The starting design is a 63-residue minibinder whose three helices lie against a largely helical surface of ribosomal RNA small subunit methyltransferase E from Campylobacterota.

Target sequence: MQFYYHQKSGSKNLTIDGQTYKHIFKIRRVDKNQKLNFRNLNDNLLYSYQIEDIGKNNATLLLIDTIKTNIKPKPYIHIAWCIIDPKDIYRYIAILNQLSVDKLSFVYCAYSQKNYKIDRDKIEKLLINSCCQCGRIDKMKIEQFDSTRLFLDSYQDSYILNFSSNTILNHKDTIKTILVGCEGGLHKDEINMFKTDKIVGLKNQNILTSQTAVVTVASILSN

Starting binder: GSSFFSDLTKEQLEALLDVVEDALDNIEEQGELNGLSDEDIQFLEDAYEDIYSEIRAVLEANS

A model of the two together, with the target as the first chain:
Amino acid sequence: MQFYYHQKSGSKNLTIDGQTYKHIFKIRRVDKNQKLNFRNLNDNLLYSYQIEDIGKNNATLLLIDTIKTNIKPKPYIHIAWCIIDPKDIYRYIAILNQLSVDKLSFVYCAYSQKNYKIDRDKIEKLLINSCCQCGRIDKMKIEQFDSTRLFLDSYQDSYILNFSSNTILNHKDTIKTILVGCEGGLHKDEINMFKTDKIVGLKNQNILTSQTAVVTVASILSN
Amino acid sequence: GSSFFSDLTKEQLEALLDVVEDALDNIEEQGELNGLSDEDIQFLEDAYEDIYSEIRAVLEANS
């Protein structure tokens, strides 16, 4: 079911202003008798509102229904991604969210430049936009780790993507967490932190960009 | 060519193409609505067009 995002969705009285007001009442010119559906993307609830008043620069809505949305079961997908140029990360946030990735962890790996900084506010906006566009209500969760060691301390069962005769396809049903390196992979010392049976590879013999590898892994695990 | 998405099946590539098309269809409207800047929207439009073209090229090469 289509919905608008508002952080305060669930309030008995909801005031709509700014871009949401302009979109609903100036661009779409929604009829005053039409009901509007909202989510805050935090509680799996759909909030249905009726329009009480349409002002010059805002509108007031009254809550008339609350509907719990059940999320259908699926395999859990956690991708850890060694930090690369943030612009190459932002290109793929919406795509990963729509592929049903549950958690994306950014990791300052050995080959990550320490001066790269992930803009978490931008990531949040990209995720909200993606959820509203594709209908996903359980927004992808974001984590960050200062090192591969700290990541592995938290996710001891993680796999890594590296060159290996063990293909990711052979482990598709057991992988819950997998770390993907920068372009050129992971440092030898990082690979050595993982048990040999946690090292999986792709069939492709050519070197992939980091972002291509992440999307490939997400596509394989989501099917 | 280059190995962009070459490990994916035709069905997986088509599903990924649908994902990118969905991202393109409403990015301007939904992005503005949800607080993305004009610069971010333009960056994402350009990015999604590039990704779409690359997936199409892989599909055509594999057909």

Binder helix 1 sits by the target's L202 to N206, T212 and V215. Helix 2 runs past target I95, Q98 and Q133 toward H23 and R28, while helix 3 faces target R91, Y92, K122 and L126. All structures and outcomes here are computed predictions, not laboratory measurements.

What does D7T do in binder helix 1? Predicted affinity decreases sharply. D7 rests against target L202 and N204 and hydrogen-bonds to the backbone of K203 and N204, whereas threonine only touches N204. Its short, branched side chain probably cannot replace a carboxylate in gripping this loop.

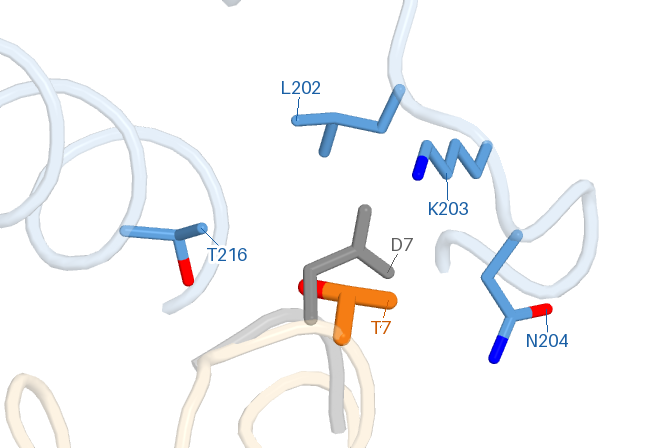
D7T beside target L202, K203 and N204, with the old side chain gray, the new one orange and target residues blue. The close-ups each come from a single predicted structure, whose polar contacts are dashed; the discussion ignores those that don't recur across predictions.

How does A47I fare in helix 3? The mutant underperforms in silico by a wide margin. Alanine lies against target R91, and isoleucine reaches Y92 as well, but binder F5, L8 and L16 lose contact with target T212, T216 and V215, respectively. The extra bulk may shift the binder out of register.

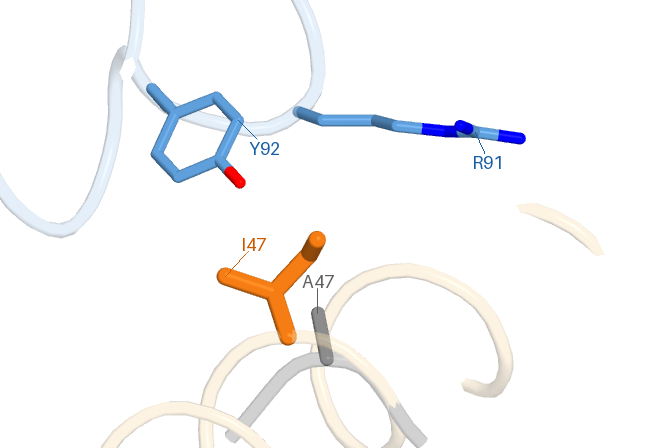
A47I by target R91 and Y92, with the old binder laid onto the new pose.

What happens when A15F and I27V arrive together in helix 2? Predicted affinity increases, and this mutant becomes the running best. A15 has no steady partner, while phenylalanine reaches target L99 and N223. At binder position 27, a glancing touch on target N129 gives way to contact with Q133. Covering more surface could help, but neither mutation can be credited separately.

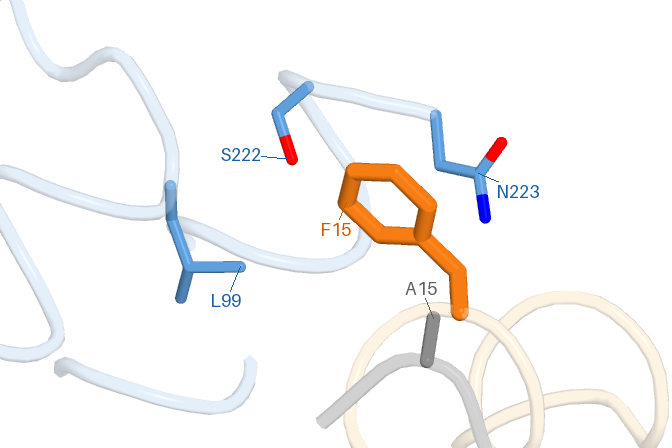
A15F with target L99, S222 and N223.

What about F4Y in helix 1? Predicted affinity is essentially unchanged, so F4 stays. Phenylalanine contacts target T212; tyrosine adds L202, L208, A213 and T216, with hydrogen bonds to T216 and the backbone of N206. Meanwhile, binder A23 and N26 each lose a hydrogen bond with target Q133, which may cancel the gain.

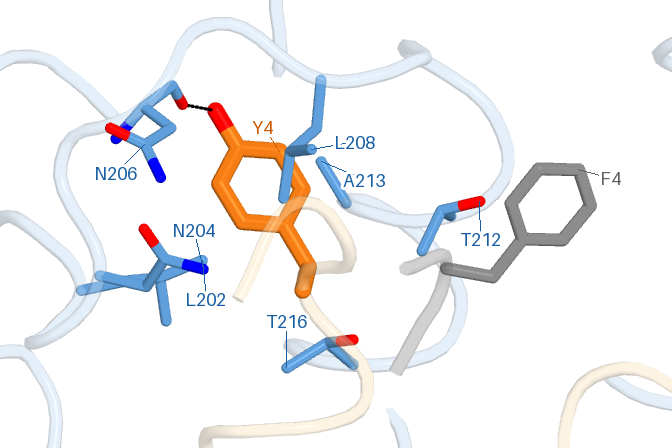
F4Y among target L202, N206, L208, T212 and T216, with the old binder laid onto the new pose.

How does helix 3 respond to L44W with D46W? This mutant falls far below the running best in silico. Before, L44 leans on target L126 and D46 grazes R91; afterward, the binder cannot be placed with confidence. The large indole rings may crowd the interface, though the effect of either alone is unknown.

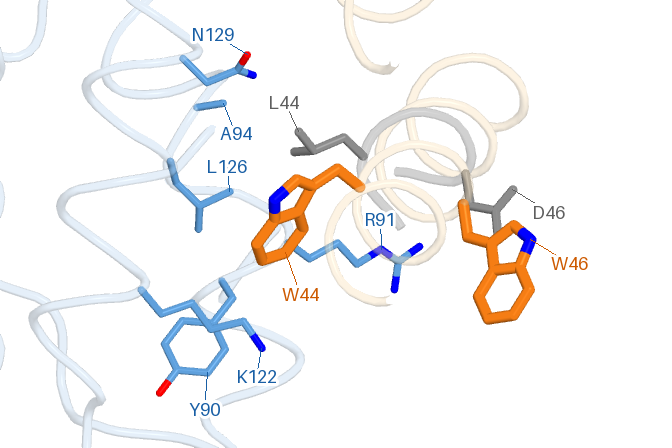
L44W and D46W near target Y90, R91, K122 and L126.

What comes of A23V in helix 2? There is a large decrease in predicted affinity. The backbone of binder A23 hydrogen-bonds to target Q133, while valine only brushes Q98 and Q133. Binder N26 also loses its hydrogen bonds to Q133, suggesting that a branched side chain hinders the helix's close approach.

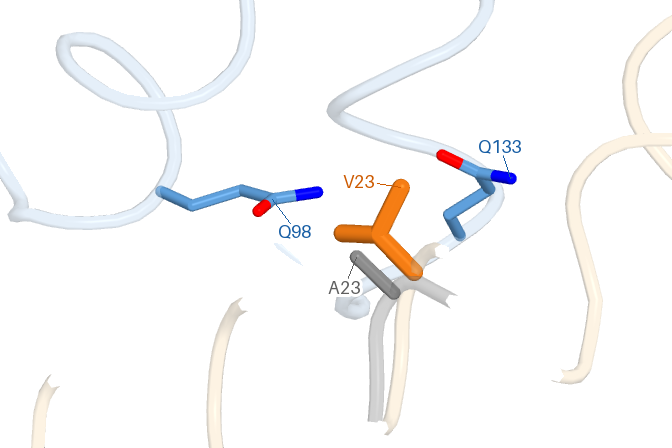
A23V next to target Q98 and Q133.

And A47R, back in helix 3? It underperforms badly in silico. Alanine fits against target R91, but arginine leaves no reliable pose to inspect. Repulsion between like charges may contribute, yet uncharged isoleucine also fares poorly here, so limited room is the simpler inference.

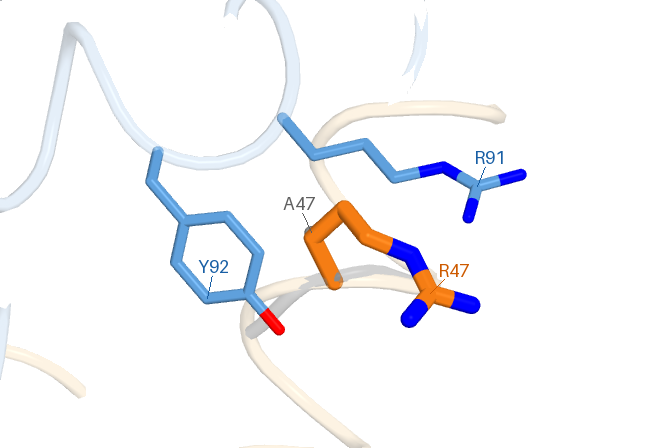
A47R facing target R91 and Y92.

What is the effect of D40E in the same helix? Predicted affinity decreases. Glutamate keeps aspartate's salt bridge with target K122 and also rests against that lysine, so the local contacts do not explain the decline. Farther away, binder N26 loses its hydrogen bonds to target Q133.

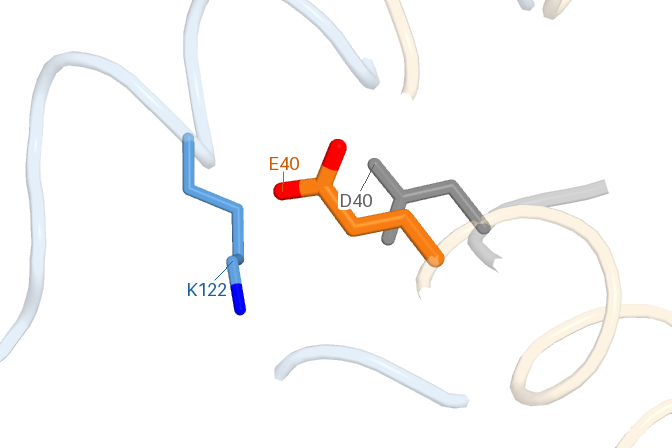
D40E and target K122.

Where does F15H leave the design? The mutant outperforms the running best in silico and replaces it. Histidine gives up phenylalanine's contact with target L99 but keeps N223. Binder Q12 gains a hydrogen bond to the N223 backbone, and binder E29 regains one to target H23. A smaller, more polar ring may better suit this spot at the end of the target chain.

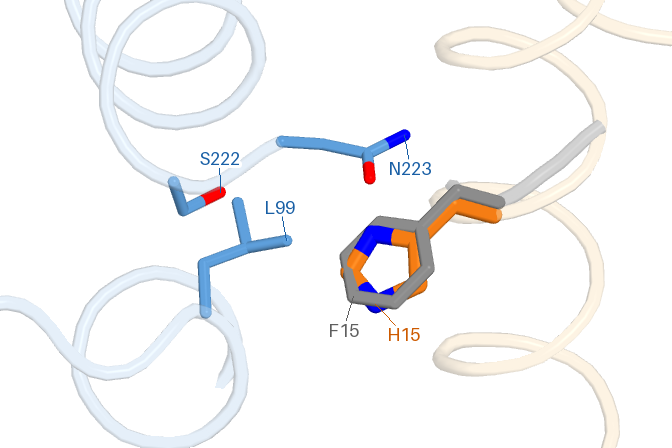
F15H alongside target L99, S222 and N223.

How does V27N compare in helix 2? It underperforms in silico. In this comparison, both valine and asparagine merely skim target Q133, but binder Y48 loses its contact with Q133 and its hydrogen bond to target Q98. The effect may therefore be indirect, perhaps through looser packing between the binder's helices.

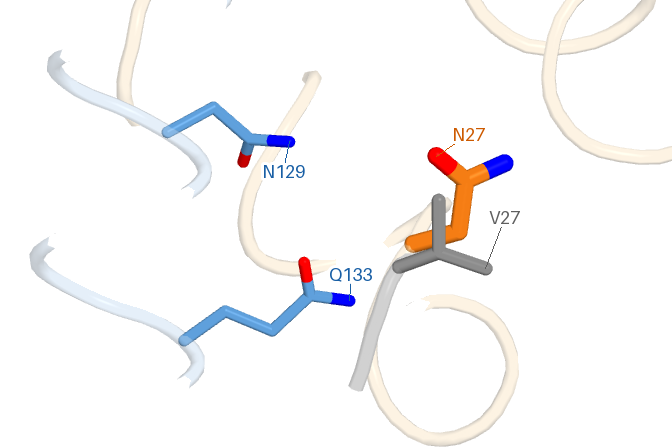
V27N near target N129 and Q133.

What follows from N26L, one position earlier? Predicted affinity drops steeply. Asparagine hydrogen-bonds to target Q133, including its backbone. Leucine is similar in size and touches target N129, S130 and Q133, but has no amide to make those bonds. Nonpolar contact seems a poor substitute on this polar patch.

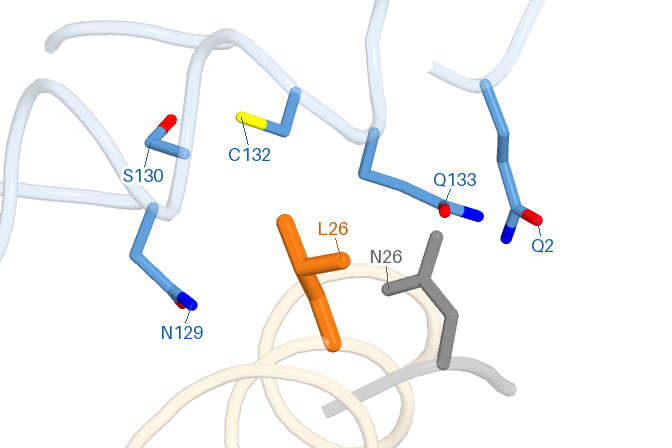
N26L with target N129, S130, C132 and Q133.

What does D40E do now that the binder carries H15? Predicted affinity decreases again. This time the salt bridge moves from target K122 to K125, and binder Q12 and N26 lose hydrogen bonds to the target backbone. Both glutamate mutants retain a salt bridge, so aspartate's shorter reach probably matters as well as its charge.

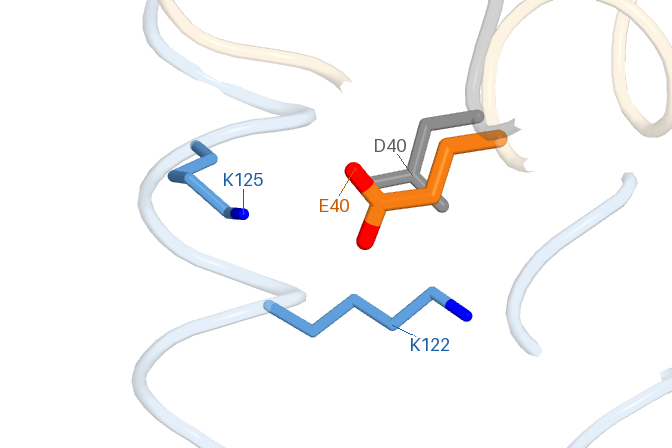
D40E with target K122 and K125.

How do E11P in helix 2 and Y48K in helix 3 work out together? The mutant heavily underperforms in silico. E11 only grazes target N223, whereas Y48 lies against target A94 and Q133 and hydrogen-bonds to Q98 and Q133. Neither replacement finds a steady partner. Losing the tyrosine is a plausible cause, but proline may also disturb helix 2, where Q12 and H15 lose contacts with target N223.

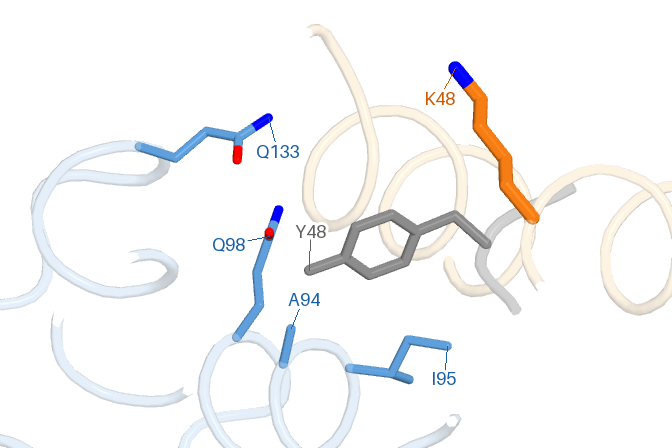
Y48K by target A94, I95, Q98 and Q133.

What does E29M bring to helix 2? Predicted affinity goes down. Glutamate forms a salt bridge with target R28 and a hydrogen bond with target H23. Methionine still lies against H23 but makes neither bond, which suggests that the carboxylate is what this basic patch favors.

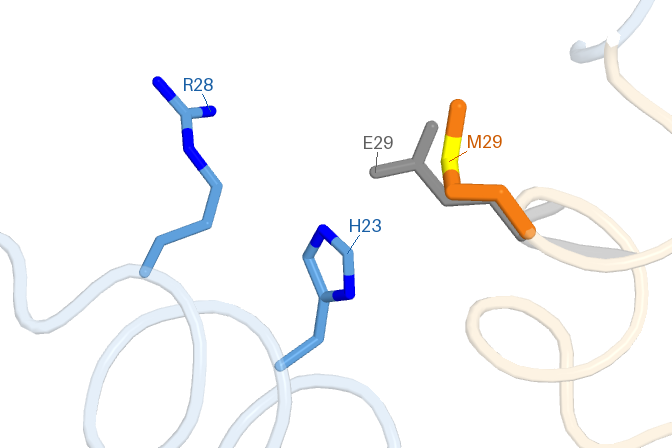
E29M beside target H23 and R28.

How does F43M turn out in helix 3? It outperforms the running best in silico and is carried forward. Methionine keeps phenylalanine's contacts with target Y90 and R91 and adds L126, while binder Y48 trades target A94 for I95. A flexible nonpolar chain may settle among these residues more easily than a rigid ring.

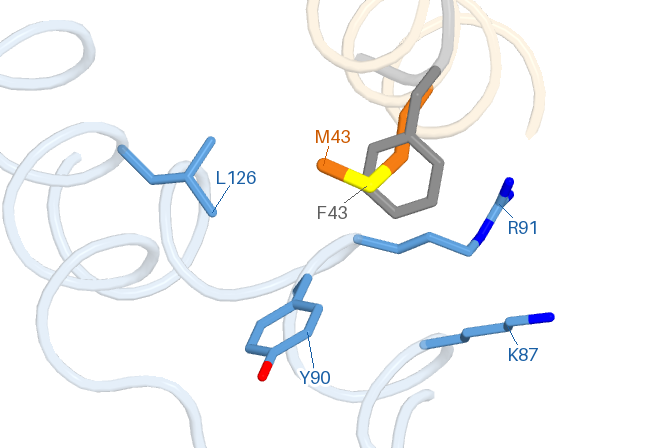
F43M among target K87, Y90, R91 and L126.

And what of S3N in helix 1? Predicted affinity holds about level, and S3 stays. Serine has no steady partner in the running best, while asparagine touches target N206. This contact at the edge of the interface appears to add little.

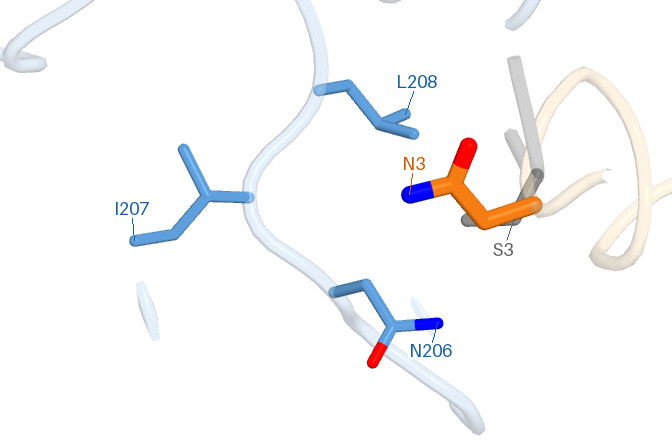
S3N near target N206, I207 and L208.

The best design overall carries A15H, I27V and F43M. It far outperforms the starting design in silico, and its interface is predicted with confidence.

Final binder: GSSFFSDLTKEQLEHLLDVVEDALDNVEEQGELNGLSDEDIQMLEDAYEDIYSEIRAVLEANS

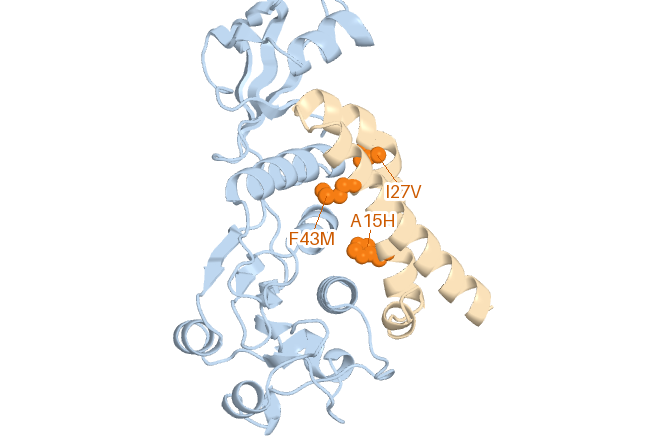
The whole final complex, with the target pale blue, the binder pale orange and the side chains that differ from the start as orange spheres.

The predictions favor a binder that combines nonpolar contact with precisely placed polar groups. Binder F4, F5, L8 and L16 cover the target surface around I95, L99, L208, T212, V215 and T216, though of these only F4 is varied, with tyrosine doing about as well. The favored polar groups are aspartate at binder position 7 for the target's K203 and N204 backbone, asparagine at 26 for target Q133, glutamate at 29 for target H23 and R28, and aspartate at 40 for target K122.

Elsewhere on the binder, the predictions prefer histidine to phenylalanine at 15, methionine to phenylalanine at 43, and valine to asparagine at 27, with small alanines at 23 and 47. Binder L44 against target L126 and binder Y48 by target Q98 and Q133 also look worth keeping, although each is changed only as part of a pair. The predictions disfavor added bulk where the helices come close to the target, nonpolar replacements for hydrogen-bonding side chains, and a longer acid at 40. Extra contacts at one position do not ensure higher predicted affinity, especially when others are lost across the interface.